# Tuning a minibinder against a Pseudomonas DUF2218 protein

The target is a DUF2218 domain-containing protein from Pseudomonas.

Target sequence: MTISTARITTATPSRYITRLCKHWGHKFEVTFDEQKGLIQFPAGTCQLEAQDGVLLAKIEFPSEDLEKMEEVVADHLQRMGSGEALIIEWARA

Starting binder: SRPSRRFREVQARLMRIFERFARREGEKYLPGMSPEQRRSMGSVLMSLFFIALDDASLEELERVPEEAFVRFMREYLERLQAAQ

Predicted starting complex, target first:
Amino acid sequence: MTISTARITTATPSRYITRLCKHWGHKFEVTFDEQKGLIQFPAGTCQLEAQDGVLLAKIEFPSEDLEKMEEVVADHLQRMGSGEALIIEWARA
Amino acid sequence: SRPSRRFREVQARLMRIFERFARREGEKYLPGMSPEQRRSMGSVLMSLFFIALDDASLEELERVPEEAFVRFMREYLERLQAAQ
């Protein structure tokens, strides 16, 4: 298991948390509020946290497959925005 | 929020398909993996497959042909091996 994180500048971090967690909530085990979200995939997790002007995303997933999961989560976050272009850069821990 | 019972049954079916695939083709696609590593890979493949079928209804997921999941698994594992 390897951890990857992204610090994403956005005026509406809570909106992304809510929309993504609702989107996946019928397929995966998900818990969330306006400040934090946890999505449990069969093989790993995605944690989301809202800070002032920032969305923090943290993926834990098997290391050989983490790049694919980074791509998937980034694509979904872009889709949750109403036209906002996010800059999402992953950093391995 | 938790997956429905029907969705959990889809998950169980896909895991059984993976287990059959691993028995038949595991030497080629899962070389050197322990039983624990194989179960972990099954979970990875299932995670990615559900995301790839993001727009599918539960009814569509219940009817996914076994060969569709097998083809998905082969393609992913081949790309993973090629990236080595």

Every structure and every effect on binding described here is a computer prediction rather than a measurement.

## Candidate 1: Ser43 and Asp54

When it comes to phenylalanine in place of the binder's Ser43 and threonine in place of its Asp54, predicted binding gets far worse. In the starting design, Ser43 on helix 2 rests against the target's Pro42 and Ala43. Asp54, in a loop, hydrogen-bonds to the target's His23 and His76 and forms a salt bridge with its Arg79.

The candidate has no reliable modelled pose. Crowding at position 43 and the lost charge at 54 are both plausible causes. The starting design remains the current lead.

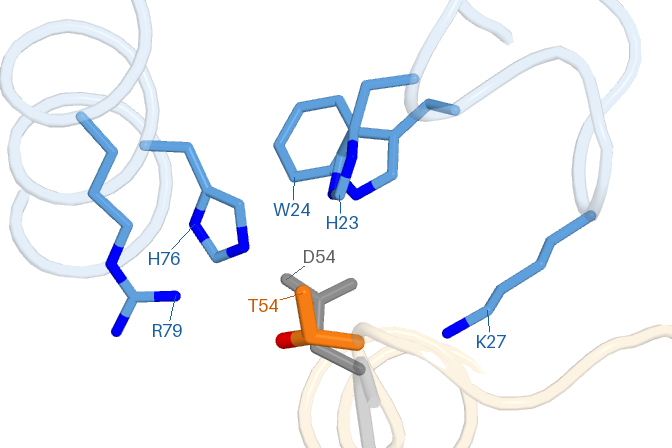
Threonine (orange) in place of Asp54 (gray), with target residues His23, Lys27, His76 and Arg79 in blue. The close-ups each come from a single predicted structure, whose polar contacts are dashed; a bond that most other predictions lack is treated as absent in the text.

## Candidate 2: Ser47 and Tyr76

Swap in methionine for Ser47 and phenylalanine for Tyr76, and the binder is predicted to end up weaker. Both mutations remove a hydroxyl: Ser47 on helix 2 hydrogen-bonds to the backbone of target Ala43, and Tyr76 on helix 4 to target Asp65. Losing those bonds may be the cost, though the new pose is too uncertain to tell.

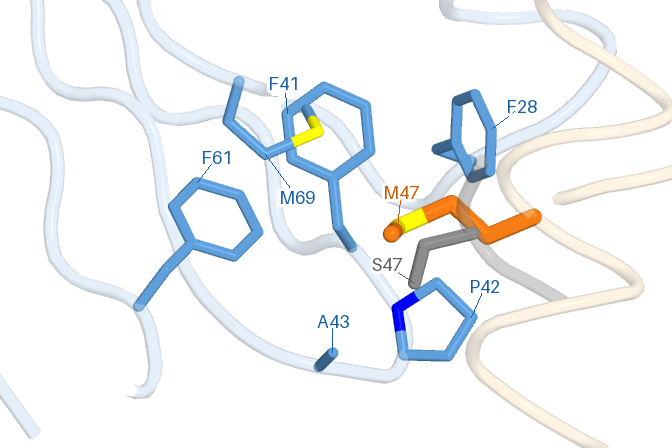
Methionine in place of Ser47, with target Phe41, Pro42, Ala43 and Phe61.

## Candidate 3: Ile51 and Asp54

The change is methionine in place of Ile51 and glutamine in place of Asp54, and the computed verdict is strongly destabilizing for binding. Ile51 on helix 2 sits in a hydrophobic patch formed by the target's Trp24, Phe28, Phe41, Met69 and Val72. No trustworthy pose emerges, but the longer methionine may fit poorly, and neutral glutamine cannot replace a salt bridge.

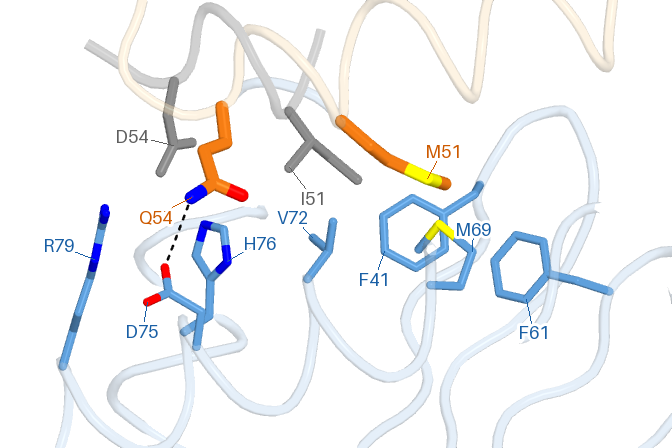
Methionine in place of Ile51 and glutamine in place of Asp54, with target Phe41, Met69, Val72, His76 and Arg79.

## Candidate 4: Ile51

With valine in place of Ile51, predicted binding stays about where it was. Valine loses touch with the target's Met69 but reaches the rest of the patch, while binder Asp54 gains packing against target His23. A slightly shorter branched side chain seems adequate here. The current lead keeps isoleucine.

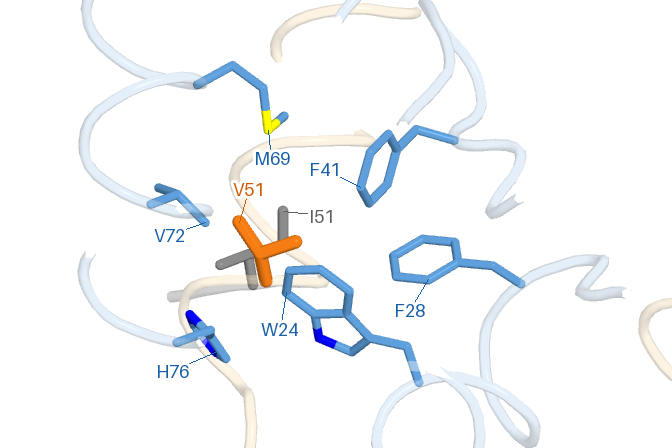
Valine in place of Ile51, with target Trp24, Phe28, Phe41, Met69 and Val72.

## Candidate 5: Ser1 and Ile51

Put asparagine in place of Ser1 and alanine in place of Ile51, and the expected result is a far weaker binder. In the current lead, Ser1 hydrogen-bonds to the target backbone at Gly25 and Val30. The candidate cannot be placed with confidence. Alanine may be too small for the hydrophobic patch, although the asparagine could share the blame.

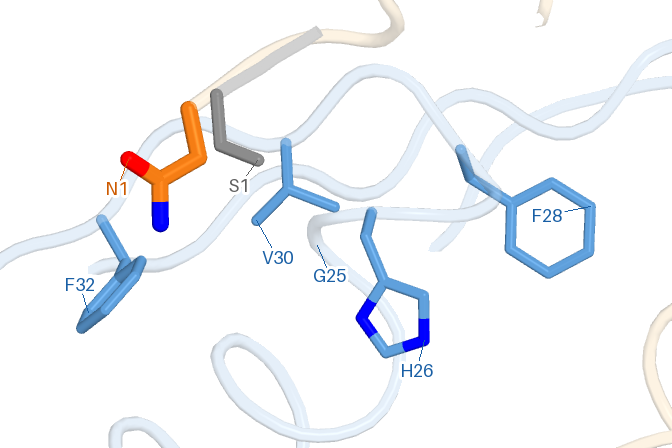
Asparagine in place of Ser1, with target Gly25, His26 and Val30.

## Candidate 6: Leu48 and Phe50

For valine in place of Leu48 and arginine in place of Phe50, the predicted verdict is a large loss of binding. Both sit on helix 2, where Leu48 leans on target Lys68 and Phe50 on target Phe28. Arginine would bring positive charge near the target's Lys27, a possible source of repulsion, but there is no dependable pose to check.

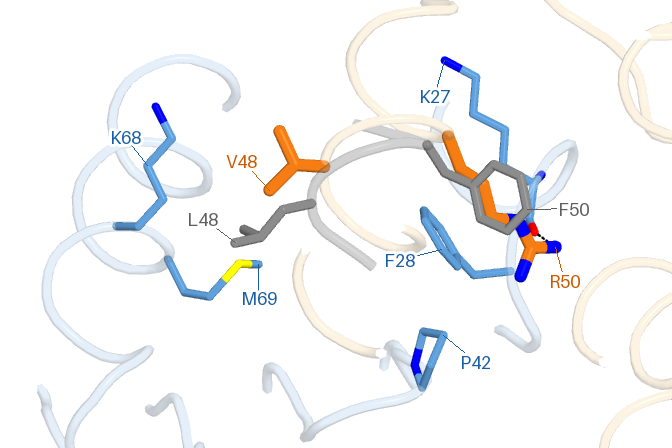
Arginine in place of Phe50 and valine in place of Leu48, with target Lys27, Phe28 and Lys68.

## Candidate 7: Phe7

Now, when it comes to isoleucine in place of Phe7, predicted binding gets far better. On helix 1, the phenylalanine touches only the target's Lys27, whereas isoleucine nestles against its His26, Lys27 and Phe28. Binder Arg8 gains a salt bridge to target Glu29, and binder Gln11 reaches target Pro42.

In exchange, the binder's Ser1 loses its hydrogen bonds to the target, and its Arg2 stops packing against target Glu29. The smaller side chain probably lets helix 1 settle more snugly along the target. This becomes the current lead.

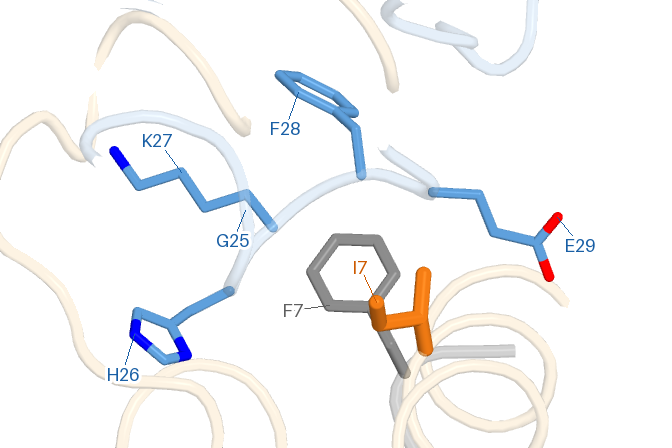
Isoleucine in place of Phe7, with the old binder laid onto the new pose beside target His26, Lys27 and Phe28.

## Candidate 8: Ser4 and Gln11

Swap in glutamate for Ser4 and phenylalanine for Gln11, and the modelled binder ends up much weaker. These helix 1 residues supply a hydrogen bond to target Glu29 and packing against target Pro42, respectively. Glutamate might repel Glu29, and the ring might be too bulky, but the pose is unresolved.

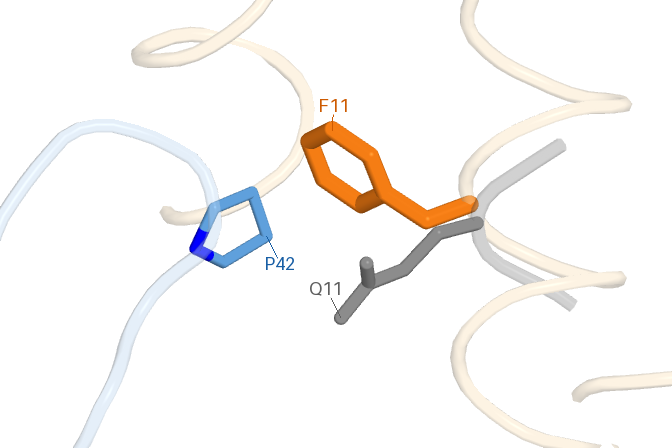
Phenylalanine in place of Gln11, with target Pro42.

## Candidate 9: Leu53

The mutation is glutamine in place of Leu53, and it is predicted to destabilize binding severely. This loop position keeps its backbone hydrogen bond to target Lys27. Farther away, binder Val44 loses the target's Phe61 and Pro62, and binder Ser47 also loses Phe61. Leucine may therefore help hold helix 2 in position.

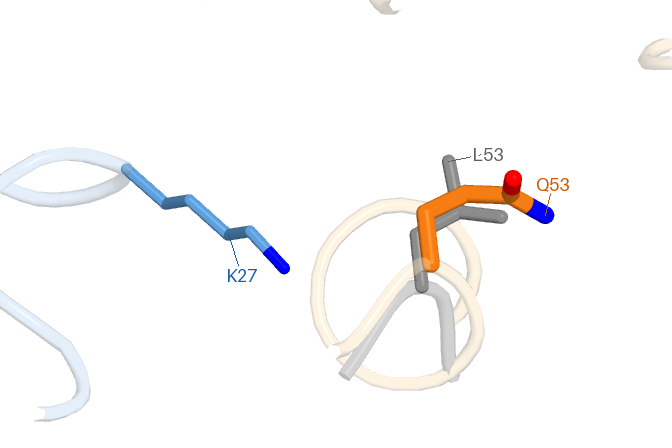
Glutamine in place of Leu53, with target Lys27.

## Candidate 10: Met46

With phenylalanine in place of Met46, computed binding gets far worse. Either side chain reaches from helix 2 to target Pro42, but helix 1 changes its grip. The binder's Ile7, Arg8 and Gln11 lose the target's Lys27, Glu29 and Pro42, respectively, while its earlier Ser1 and Arg2 contacts return. The rigid ring appears to push helix 1 back toward its starting arrangement.

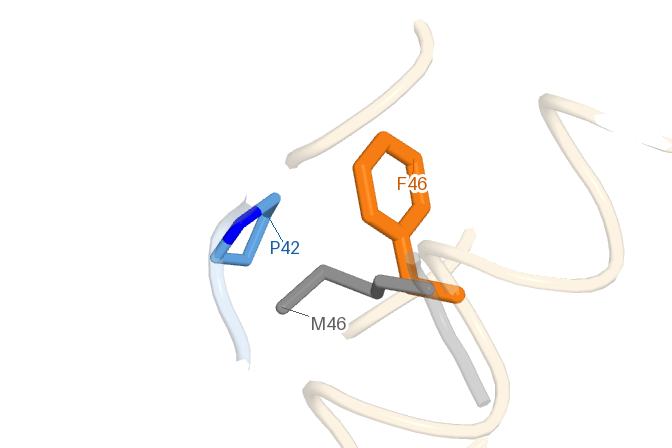
Phenylalanine in place of Met46, with target Pro42.

## Candidate 11: Asp54 and Leu58

Put leucine in place of Asp54 and lysine in place of Leu58, and the prediction is a far weaker binder. Leucine cannot make aspartate's polar bonds to the target's His23, His76 and Arg79. Leu58 on helix 3 only grazes target His26, so position 54 is the likelier culprit, though no credible pose confirms it.

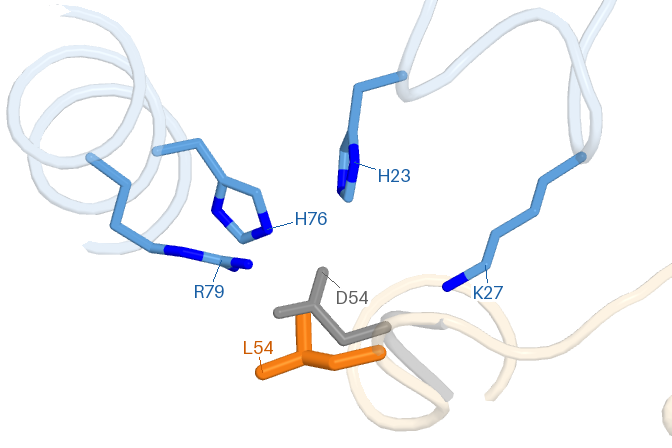
Leucine in place of Asp54, with target His23, Lys27, His76 and Arg79.

## Candidate 12: Leu61 and Tyr76

For tryptophan in place of Leu61 and asparagine in place of Tyr76, the computed verdict is a steep drop in binding. The binder's Leu61, on helix 3, lies against target Lys27, where tryptophan may be too large. Asparagine may be too short to keep tyrosine's bond to target Asp65. With the pose uncertain, both ideas remain guesses.

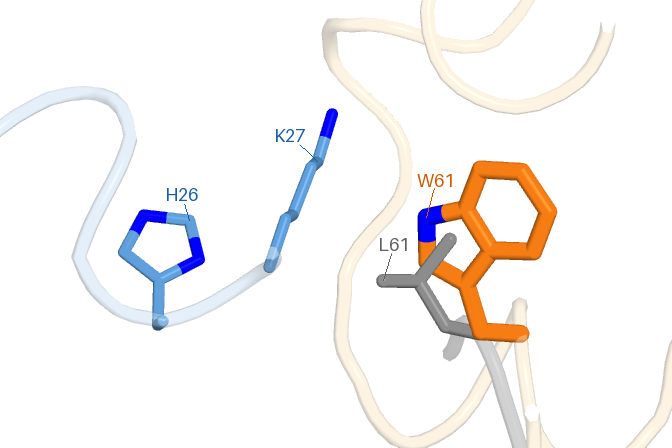
Tryptophan in place of Leu61, with target His26 and Lys27.

## Candidate 13: Leu53 and Asp54

When it comes to glutamate in place of Leu53 and asparagine in place of Asp54, predicted binding falls sharply. The pair moves the loop's negative charge along by one residue, and no convincing complex results. The salt bridge to target Arg79 may need that charge at position 54, but losing Leu53 is already costly in candidate 9.

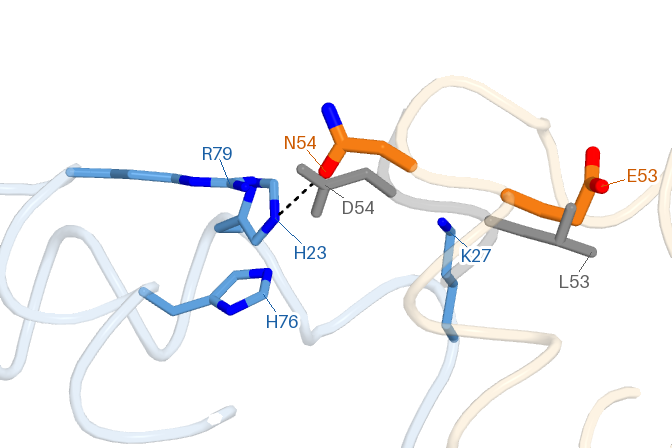
Asparagine in place of Asp54 and glutamate in place of Leu53, with target His23, Lys27, His76 and Arg79.

## Candidate 14: Val44

Swap in histidine for Val44 and the binder is expected to end up weaker. Valine, on helix 2, fits against the target's Ala43, Phe61, Pro62 and Asp65, while histidine meets its Asp65, Lys68 and Met69. The binder's Ser47, Ile51 and Tyr76 also lose target Phe61, Met69 and the Asp65 hydrogen bond, respectively. The larger side chain seems to unsettle its neighbors.

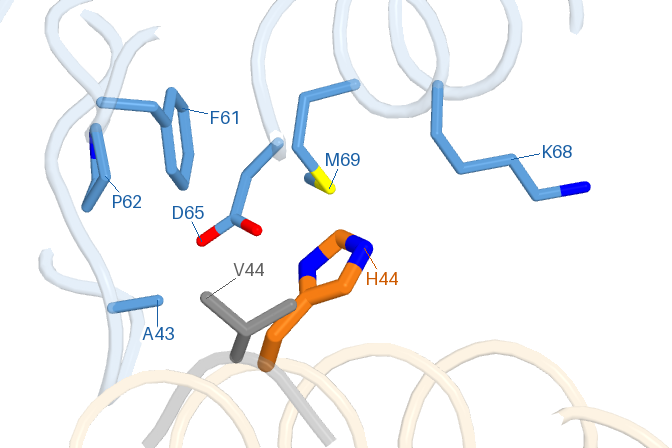
Histidine in place of Val44, with target Ala43, Phe61, Pro62, Asp65, Lys68 and Met69.

## Candidate 15: Ile7 and Val44

This candidate has valine in place of Ile7 and isoleucine in place of Val44, and the predicted effect on binding is strongly destabilizing. Val7 no longer reaches target His26, and Ile44 trades the target's Phe61 and Pro62 for its Met69. As in candidate 14, binder Ser47 loses target Phe61 and binder Tyr76 its bond to target Asp65. That suggests little spare room at position 44, although either mutation could contribute.

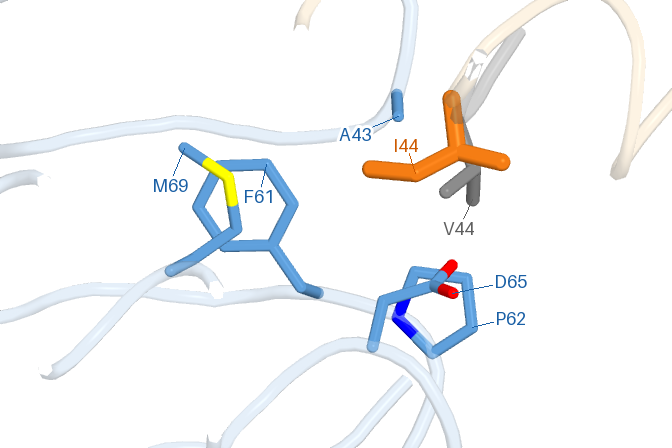
Isoleucine in place of Val44, with target Ala43, Phe61, Pro62, Asp65 and Met69.

## Candidate 16: Ser40 and Asp55

With tryptophan in place of Ser40 and threonine in place of Asp55, modelled binding gets far worse. Ser40 on helix 2 just brushes target Pro62, whereas tryptophan lies against target Met1. Loop position 55 skims target Lys27 either way. Binder Leu48 loses target Lys68 and binder Ile51 loses target Trp24, so the new peripheral contact may come at the expense of central packing.

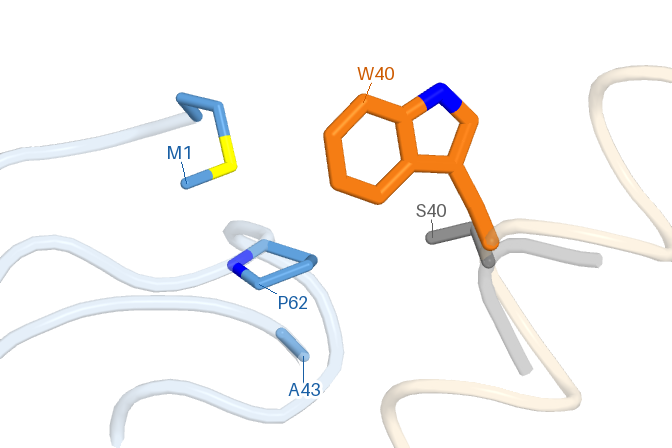
Tryptophan in place of Ser40, with target Met1, Ala43 and Pro62.

## Candidate 17: Arg8 and Phe50

Put asparagine in place of Arg8 and tryptophan in place of Phe50, and the binder is predicted to end up much weaker. Asn8 gives up the salt bridge to target Glu29 and finds no lasting partner. Trp50 keeps the contacts with target Lys27 and Phe28. The lost bridge is the visible difference, but tryptophan's bulk could also matter.

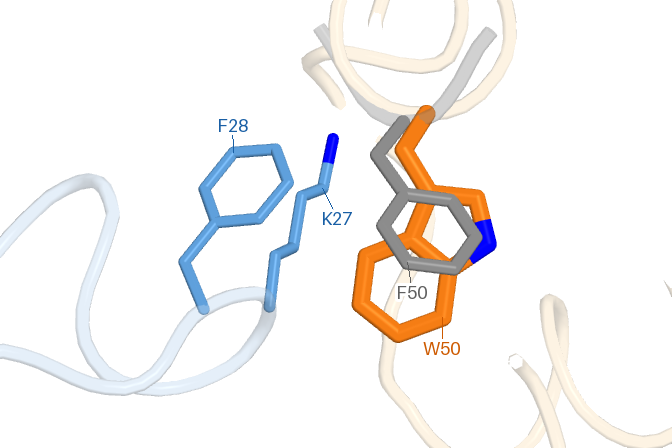
Tryptophan in place of Phe50, with target Lys27 and Phe28.

## Candidate 18: Ser43 and Phe50

The change is alanine in place of Ser43 and leucine in place of Phe50, and the computed verdict is strongly stabilizing for binding. The new alanine still meets the target's Pro42 and Ala43. Leu50 keeps target Phe28 and the backbone bond to target Lys27, but stops packing against that lysine.

Binder Gln11 now hydrogen-bonds to the backbone of target Lys27, and binder Leu58 settles against target His26, while binder Asp54 loses its backbone bond to Lys27. A slimmer residue at position 50 may let this target loop sit closer, though the two mutations cannot be credited separately. Both carry forward into the current lead.

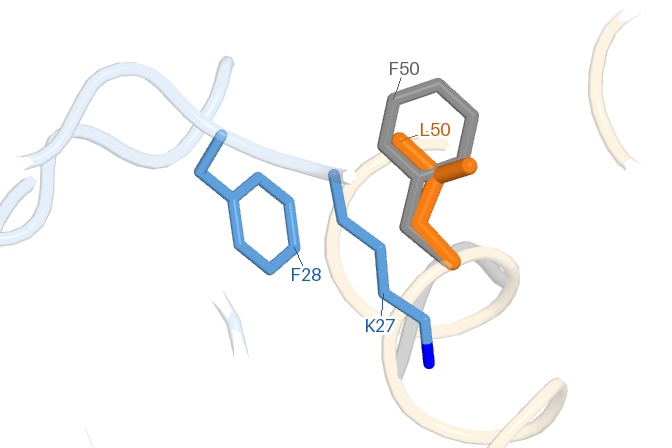
Leucine in place of Phe50, with target Lys27 and Phe28.

## Candidate 19: Pro3 and Met46

Now, when it comes to glutamine in place of Pro3 and isoleucine in place of Met46, predicted binding gets better. Pro3 on helix 1 has no consistent target contact in the current lead, whereas glutamine hydrogen-bonds to the backbone of target Gly25. Ile46 keeps the contact with target Pro42. The new bond may explain the gain, but neither mutation is tested alone. Both are kept.

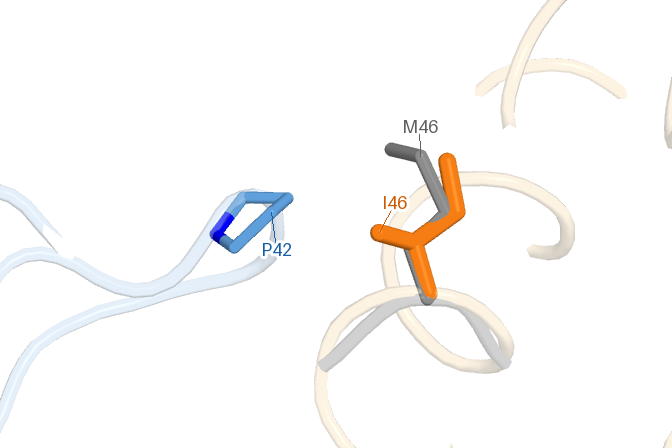
Isoleucine in place of Met46, with target Pro42.

## What this target wants from a binder

Candidate 19 is the best design overall, with far better predicted binding than the start. It carries Gln3, Ile7, Ala43, Ile46 and Leu50.

Final binder: SRQSRRIREVQARLMRIFERFARREGEKYLPGMSPEQRRSMGAVLISLFLIALDDASLEELERVPEEAFVRFMREYLERLQAAQ

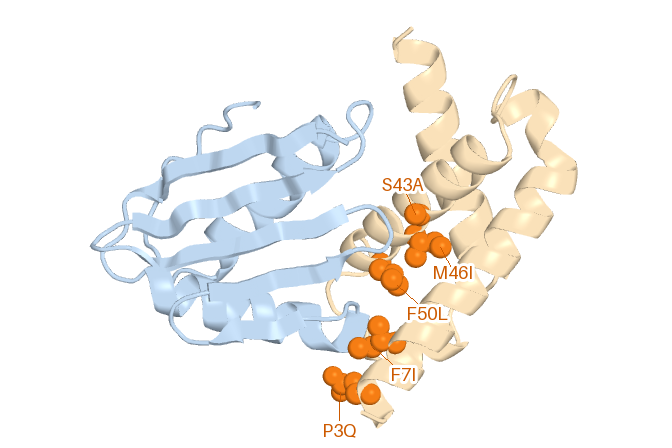
The final complex, with the target in pale blue, the binder in pale orange and the side chains that differ from the start as orange spheres.

The predictions favor compact, nonaromatic side chains for packing. On binder helix 2, that means isoleucine or valine at 51 for the target's hydrophobic patch, and valine at 44 beside target Phe61 and Pro62. Alanine at 43, isoleucine at 46 and leucine at 50 also suit this helix, though their support comes from paired mutations. On helix 1, isoleucine at 7, facing target His26 through Phe28, gives the clearest single gain.

Around that core, the predictions favor matched polar partners. Binder Asp54 serves the target's His23, His76 and Arg79, and every candidate replacing it fares far worse, always alongside a second mutation. Leucine is worth keeping next door at 53. The binder's Gln3, Gln11 and Ser47 hydrogen-bond to the target backbone, while its Ser4 and Tyr76 bond to target Glu29 and Asp65.

The clearest things to avoid in the binder are phenylalanine at 46, histidine at 44 and glutamine at 53, each of which lowers predicted binding on its own. More broadly, every candidate that introduces an aromatic ring is predicted to bind less well, suggesting that this surface rewards a close fit over added bulk.